Changing an antibody Fv against ZapA, one mutant at a time

The surface this antibody covered on ZapA, a cell division protein from Desulfuromonadales, was mostly helical, with a short strand and loop at one edge. It mixed charged side chains with hydrophobic patches.

Target sequence: MKQAVQVTILGQQYTIKSAMDPAEVCRVAEFVNEKIAEVVAASRAVDTLNTAVLALLNVGEAYLRLRDATQAREESLNVQLHDLVARLEKACPDSPPHEN

Starting Fv: VH: DVQLQESGPSLVKPSQTLSLTCSVTGDFILLRSWSWIRKFPGNRLEYMGYVNFNGDADYNPSLKSRISITRDTSKNQYYLDLNSVTTEDTATYYCANLLGRYWGQGTLVTVSA VL: DIVLTQSPATLSVTPGNSVSLSCRASQSVNYFLHWYQQKSHESPRLLIKYISVRESGIPSRFRGRGRGTRFRLSINSVETEDFGMYFCQQLSGSPFTFGGGTKLEIK

Computed backbone of the complex, before any changes:
Amino acid sequence: MKQAVQVTILGQQYTIKSAMDPAEVCRVAEFVNEKIAEVVAASRAVDTLNTAVLALLNVGEAYLRLRDATQAREESLNVQLHDLVARLEKACPDSPPHEN
Amino acid sequence: DVQLQESGPSLVKPSQTLSLTCSVTGDFILLRSWSWIRKFPGNRLEYMGYVNFNGDADYNPSLKSRISITRDTSKNQYYLDLNSVTTEDTATYYCANLLGRYWGQGTLVTVSA
Amino acid sequence: DIVLTQSPATLSVTPGNSVSLSCRASQSVNYFLHWYQQKSHESPRLLIKYISVRESGIPSRFRGRGRGTRFRLSINSVETEDFGMYFCQQLSGSPFTFGGGTKLEIK
């Protein structure tokens, strides 16, 4: 079921129709506005269109950073799991090896 | 719910480095931007700077030679270092998110011999 | 730096009356003007973002308006919990400066 949610971006109100929970729509807007503020802080854009384009680039970079961090975390958890299994096998030498 | 908490010394001697930690709970700091703001005696607020989602920082030019804002995403913390402090740096220090929705409780730091 | 000048420095009001607080910027800040309340021994609390958008949980008696370099915060029918300091902040250009504040006090 789609609901209408009002959010403010670049000083303008937008009505967003979405099946998402309204609280999540607001969190998306807050994240977008944060990326806009980072562009403004860097003094990189002088008009609304350029500000929006640079903010989209920041959102894209944030996405790629999340992807990379998620992959690194998954790799770290796999290493920790392997180490735990090895320690359990050492502590229980009479146990049959893990198989299948 | 997002919560921010400042920690660090309440008394620092002149010429030393003031170091504060902001611990964030209820959200991950990895993709967000986080700022430091201070309030002087007499109720004047000063924006000090922030660290962005890349780990890059932007500083108030008045502090740029003395300030460093960094983060540790594995601890979900970000930090303020202010070098060569004087009594003029006595203030209540706040951590906050960039857009100002969430603030820590503030910590008073006194610079005195 | 963009300088924000708030006036008056102190504003005395009887509860139930309405007030208007001024914030003037030294150059255009576009839409990037926020208002905060700070009571004694508390952290700043965001009231109004982007000139006129109330933050969640802020009573409708708080209203922001303005454009460019001139901004006002209105409080209709001031209540006793409204007394304290009020600050504007611009986020149009680094550093993201604050105004000097207006103290709202009981008359």

Every structure and every effect on binding here was computed, not measured. Antibody residues carry H: for the heavy chain or L: for the light chain, and target residues have no prefix. Numbering is sequential along each chain and follows no antibody scheme. Each mutant was built on and compared with the parent sequence, the best design up to that point.

Once Y to M at position H:50, F to Y at H:53, Y to H at L:31 and F to K at L:32 were introduced, the predicted interaction weakened sharply. H:F53 had lain among K35, E38, N58, E61 and A62, and L:F32 against the hydrophobic I36 and V40. Lysine may have suited that patch poorly, but the mutant had no reliable pose, and no single change could be blamed.

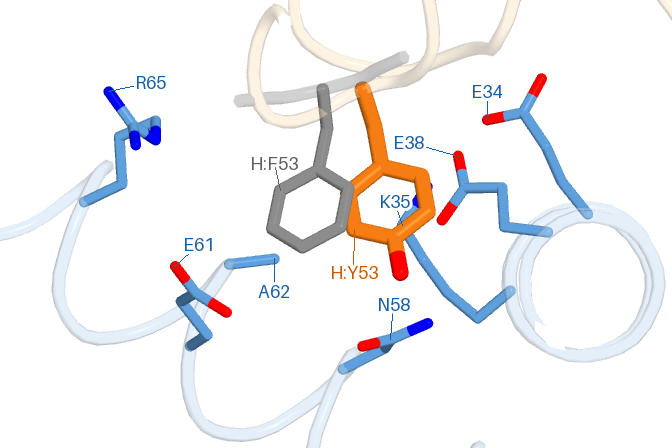
F to Y at H:53, overlaid on the parent pose near K35, E38, N58, E61 and A62, with the old side chain gray, the new one orange and target residues blue. In every panel, a dashed line is a polar contact in that particular model; a bond that most other predictions lack is treated as absent in the text.

With D to E at H:58, L to A at H:98 and Y to F at L:31, the binder was predicted to bind far less readily. H:D58 had only grazed A41, while H:L98 had rested on A37 and L:Y31 on L10 and G11. Alanine removed bulk and phenylalanine a hydroxyl, but with no dependable placement their effects remained unclear.

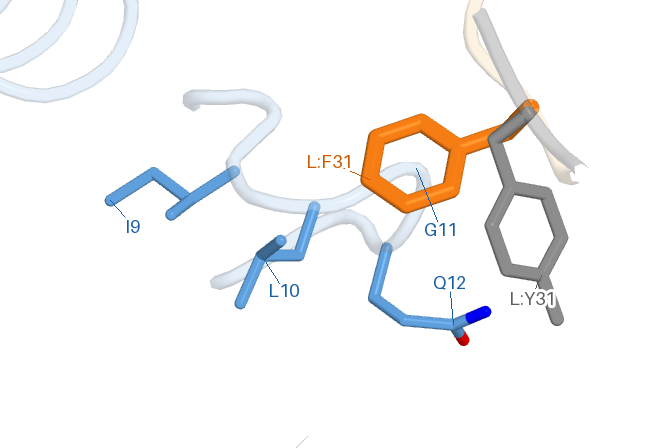
Y to F at L:31, overlaid on the parent pose beside I9, L10, G11 and Q12.

The mutant combining L to F at H:98, F to Y at L:32 and S to Y at L:92 showed essentially unchanged predicted binding. H:F98 reached E34 and E38 as well as A37, and L:Y92 settled against V40, but L:Y32 lost I36. The larger side chains brought no net gain, and the parent sequence stayed.

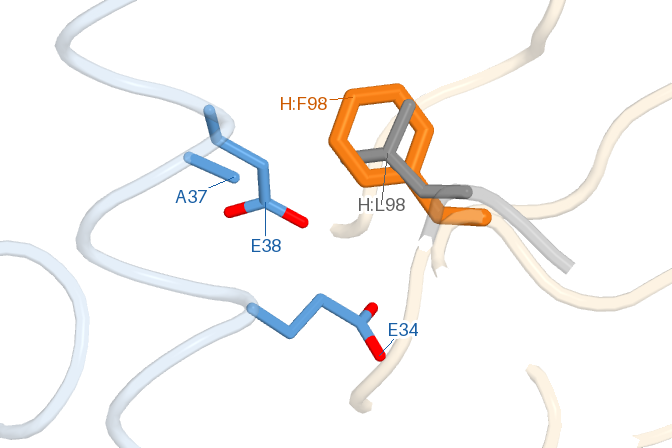
L to F at H:98, with E34, A37 and E38.

What L to V at H:98, R to K at H:101 and V to S at L:53 did was greatly reduce predicted binding. H:R101 had formed a salt bridge with E30, and L:V53 had brushed T8. Lysine keeps the charge but lacks arginine's reach and broad hydrogen-bonding head. No trustworthy complex emerged to show whether that mattered.

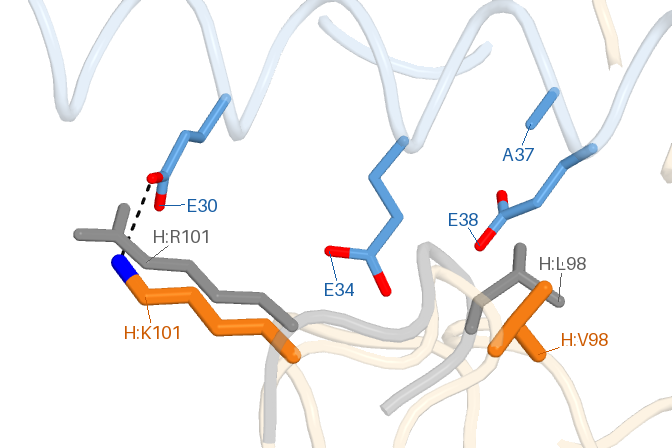
L to V at H:98 and R to K at H:101, with E30, E34, A37 and E38.

Following L to R at H:98 alone, the modelled complex was much less stable and had no convincing pose. Arginine might seem a good partner for nearby E34 and E38, but leucine had been resting on the methyl group of A37. The site probably preferred a nonpolar side chain.

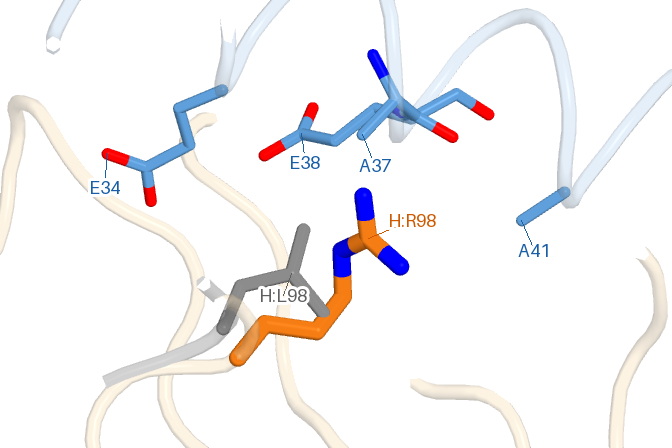
L to R at H:98, with E34, A37, E38 and A41.

Modelled next was L to I at H:98, which appeared to leave binding unaffected. Isoleucine kept A37 and added E34, consistent with a site that accepted hydrophobic side chains of similar size. Elsewhere, H:F53 came against R65 and H:N54 lost its hydrogen bond to it. Leucine was retained.

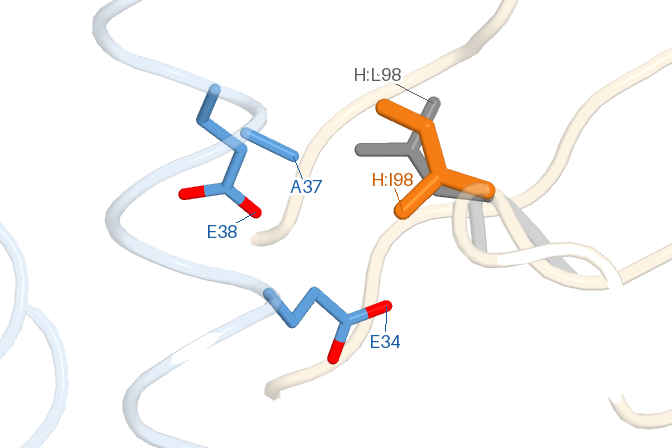
L to I at H:98, with E34, A37 and E38.

Once L to I at H:31 was introduced, the predicted interaction strengthened. Isoleucine kept the contacts with F31, A62 and L66 and the backbone hydrogen bond to K35, but left R65. H:F53 and H:N54 shifted as in the previous mutant, so the contacts did not explain the gain. The branched shape may have fitted this hydrophobic patch better. This became the parent sequence.

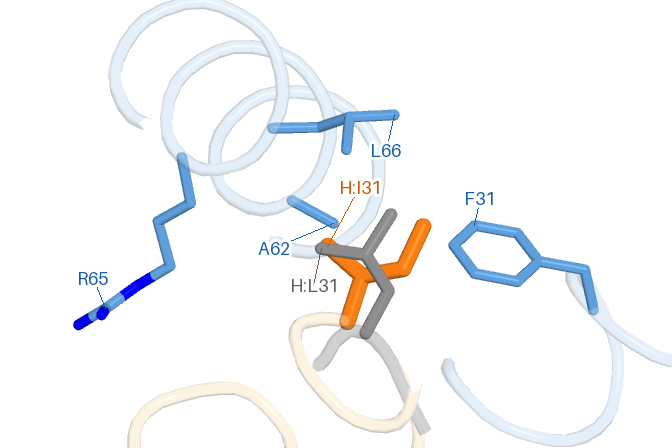
L to I at H:31, with F31, A62, R65 and L66.

Given L to H at H:99, the binder was expected to bind far less readily and could not be placed with confidence. Leucine had lain against N33 and E34. Even polar residues offer carbon surface to pack on, and a flat, polar ring may have matched it poorly.

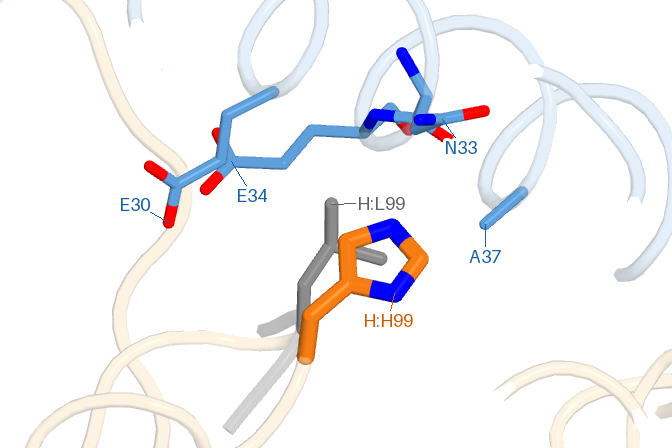
L to H at H:99, with E30, N33, E34 and A37.

The mutant carrying L to F at H:99, R to A at H:101, N to S at L:30 and S to K at L:94 showed much poorer predicted binding. The two light-chain sites had made little or no contact. Replacing the leucine on N33 and E34 and removing the salt bridge to E30 were plausible costs, though no firm pose was available to check.

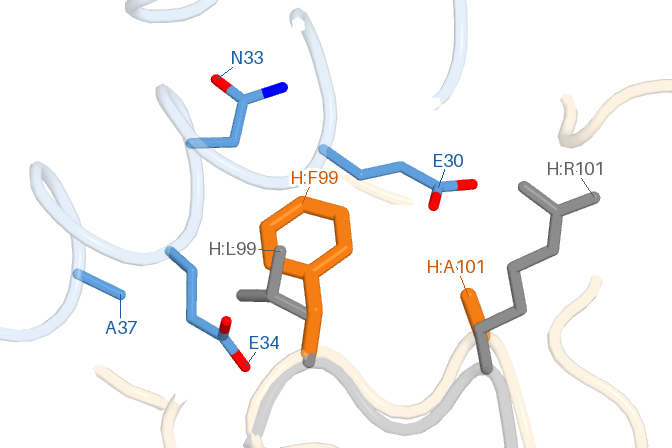
L to F at H:99 and R to A at H:101, with E30, N33, E34 and A37.

Together, N to Q at H:54, Y to W at L:31, F to Y at L:32 and V to Q at L:53 boosted predicted binding. Where asparagine had only skimmed E61 and R65, the longer H:Q54 packed on both and hydrogen-bonded to E61. L:Q53 replaced simple packing on T8 with hydrogen bonds to that residue, including its backbone. L:W31 still covered L10 and G11, while L:Y32 kept V40 and lost I36. The new polar contacts may have helped, but none was tested alone. All four changes entered the parent sequence.

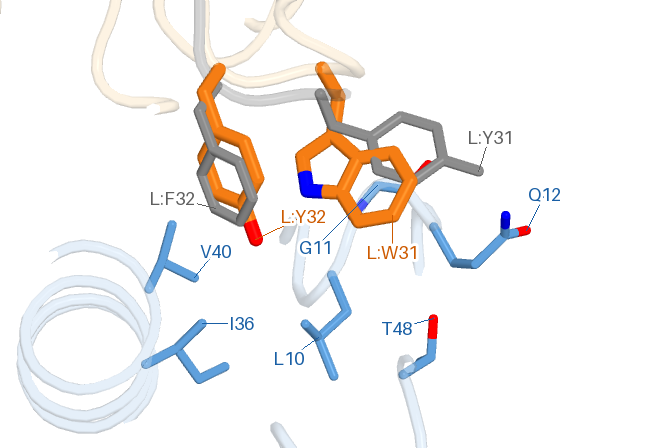
Y to W at L:31 and F to Y at L:32, with L10, G11, Q12, I36, V40 and T48.

Following N to T at H:52, F to L at H:53 and L to F at H:99, the modelled complex was less stable. H:T52 no longer touched E38. H:L53 lost E38 and A62, although it gained a backbone hydrogen bond to R65. H:F99 moved from N33 toward A37 and E38, and H:I31 slipped off F31 and L66. The heavy-chain loops seemed to sit less snugly.

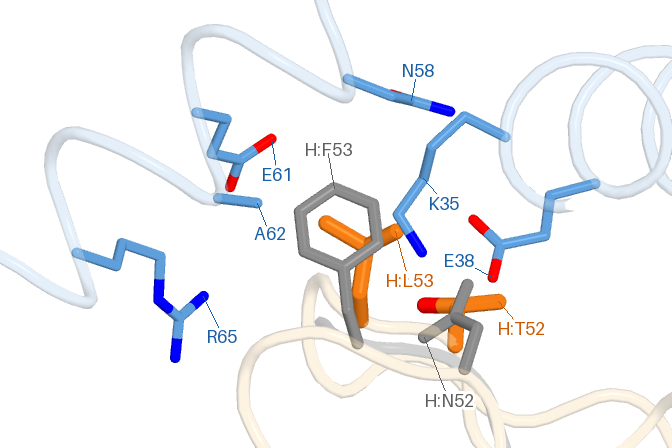
F to L at H:53 and N to T at H:52, with K35, E38, N58, E61, A62 and R65.

The next model held F to L at H:28, Y to R at H:50, L to G at H:99 and F to Y at L:96, and binding appeared severely impaired. H:F28 had touched L66, and H:Y50 and L:F96 had both met A41. Glycine stripped away the side chain facing N33 and E34, and arginine brought charge to a nonpolar contact. Either could have contributed, but the pose was too uncertain to tell.

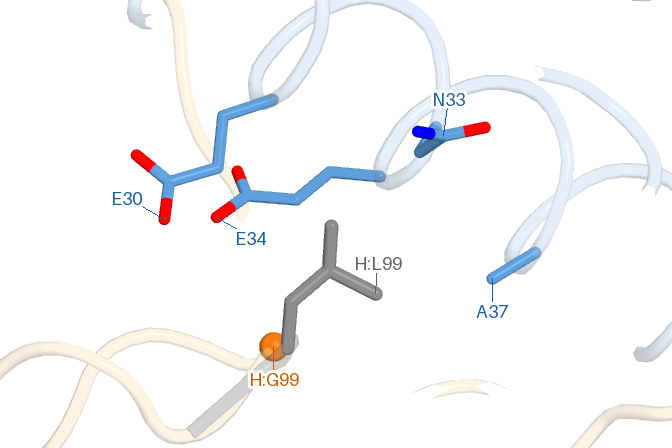
L to G at H:99, with E30, N33, E34 and A37.

Once Y to L at H:50 was introduced, the predicted interaction persisted about unaltered. Leucine only grazed A41, where tyrosine had packed, suggesting that the ring was not essential. H:R32 also came near the like-charged R27. Tyrosine stayed.

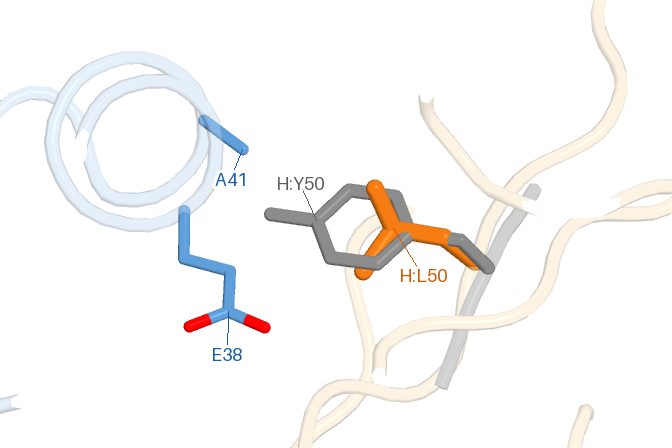
Y to L at H:50, with E38 and A41.

With Y to L at L:32, the binder was predicted to bind much as before. Leucine traded V40 for A37, and neighboring L:W31 gained T8, I9 and N33. The loop apparently had more than one way to cover this area, and the parent sequence was kept.

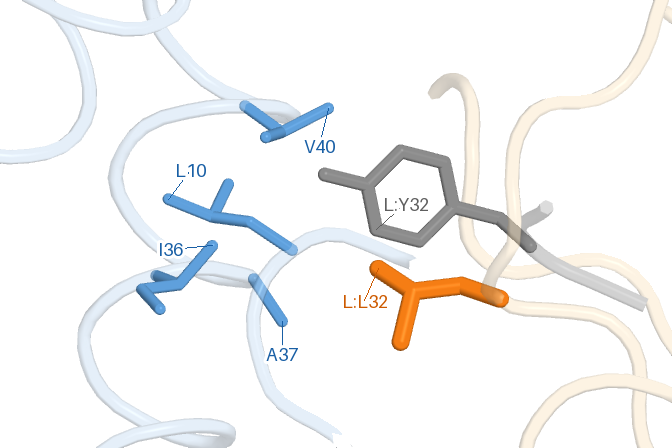
Y to L at L:32, with L10, I36, A37 and V40.

The F to V mutant at H:53 showed far poorer predicted binding. Phenylalanine had spanned K35, E38, N58, E61, A62 and R65, whereas valine made only glancing contact with K35, E38 and R65. New hydrogen bonds from H:S33 and H:Q54 did not compensate. Valine was probably too short to fill the space between these helical segments.

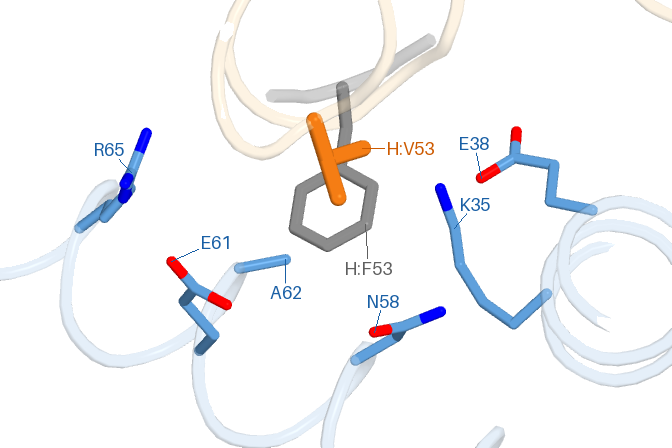
F to V at H:53, with K35, E38, N58, E61, A62 and R65.

What L to D at H:30, S to H at H:33, L to K at H:98 and Q to L at L:53 did was cut predicted binding steeply, leaving no credible pose. H:L30 had lain on R65, and H:L98 on E34. The small H:S33 had hydrogen-bonded to E38 and, through backbone, to E34, so histidine may have crowded it. Leucine at L:53 also lacked glutamine's polar group for T8. These possible costs could not be separated.

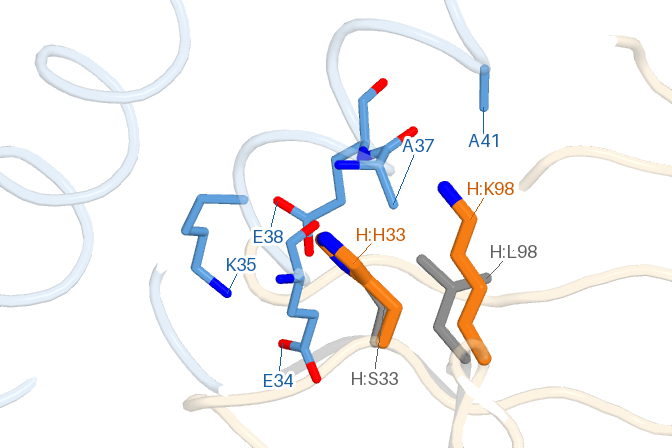
S to H at H:33 and L to K at H:98, overlaid on the parent pose near E34, K35, A37, E38 and A41.

Following F to L at H:28, R to N at H:32 and Y to V at H:102, the modelled complex was more stable. H:L28 loosened its contact with L66, and H:V102 gave up a faint touch on E30. H:N32 still packed on E34 but lost the salt bridge to it and the contact with F31. These losses did not explain the improvement, although they showed that this salt bridge was dispensable in this combination. All three changes were kept.

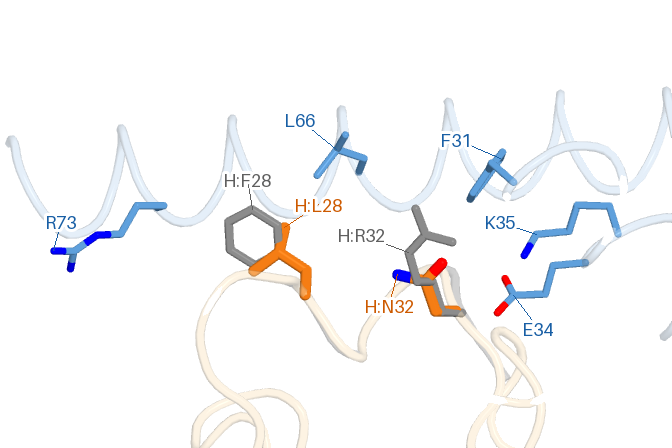
R to N at H:32 and F to L at H:28, with F31, E34, K35, L66 and R73.

That mutant was the best overall. Its predicted binding was far better than that of the starting Fv, with moderate confidence in the interface. It carried H:L28, H:I31, H:N32, H:Q54, H:V102, L:W31, L:Y32 and L:Q53.

Final Fv: VH: DVQLQESGPSLVKPSQTLSLTCSVTGDLILINSWSWIRKFPGNRLEYMGYVNFQGDADYNPSLKSRISITRDTSKNQYYLDLNSVTTEDTATYYCANLLGRVWGQGTLVTVSA VL: DIVLTQSPATLSVTPGNSVSLSCRASQSVNWYLHWYQQKSHESPRLLIKYISQRESGIPSRFRGRGRGTRFRLSINSVETEDFGMYFCQQLSGSPFTFGGGTKLEIK

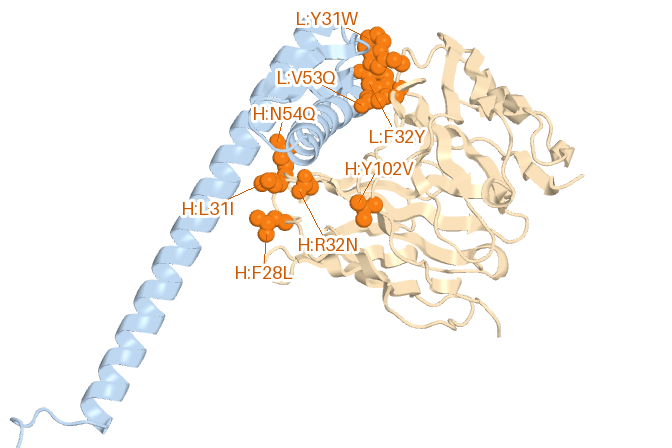
The whole final complex, with the target pale blue, the binder pale orange and side chains that differ from the start as orange spheres.

Taken together, the predictions favored a hydrophobic core of heavy-chain contacts: isoleucine at H:31 against F31, A62 and L66, phenylalanine at H:53 spanning K35 to R65, leucine at H:99 on N33 and E34, and a leucine-sized nonpolar residue at H:98. The best design also kept H:S33 bonded to E34 and E38 and H:R101 paired with E30, though neither was varied alone. A group of changes that included glutamines reaching E61 from H:54 and T8 from L:53, and tryptophan over L10 and G11, was favored as a set. Positions H:50 and L:32 each tolerated leucine in place of tyrosine. The clearest things to avoid, on these predictions, were a small side chain at H:53, arginine at H:98 and histidine at H:99.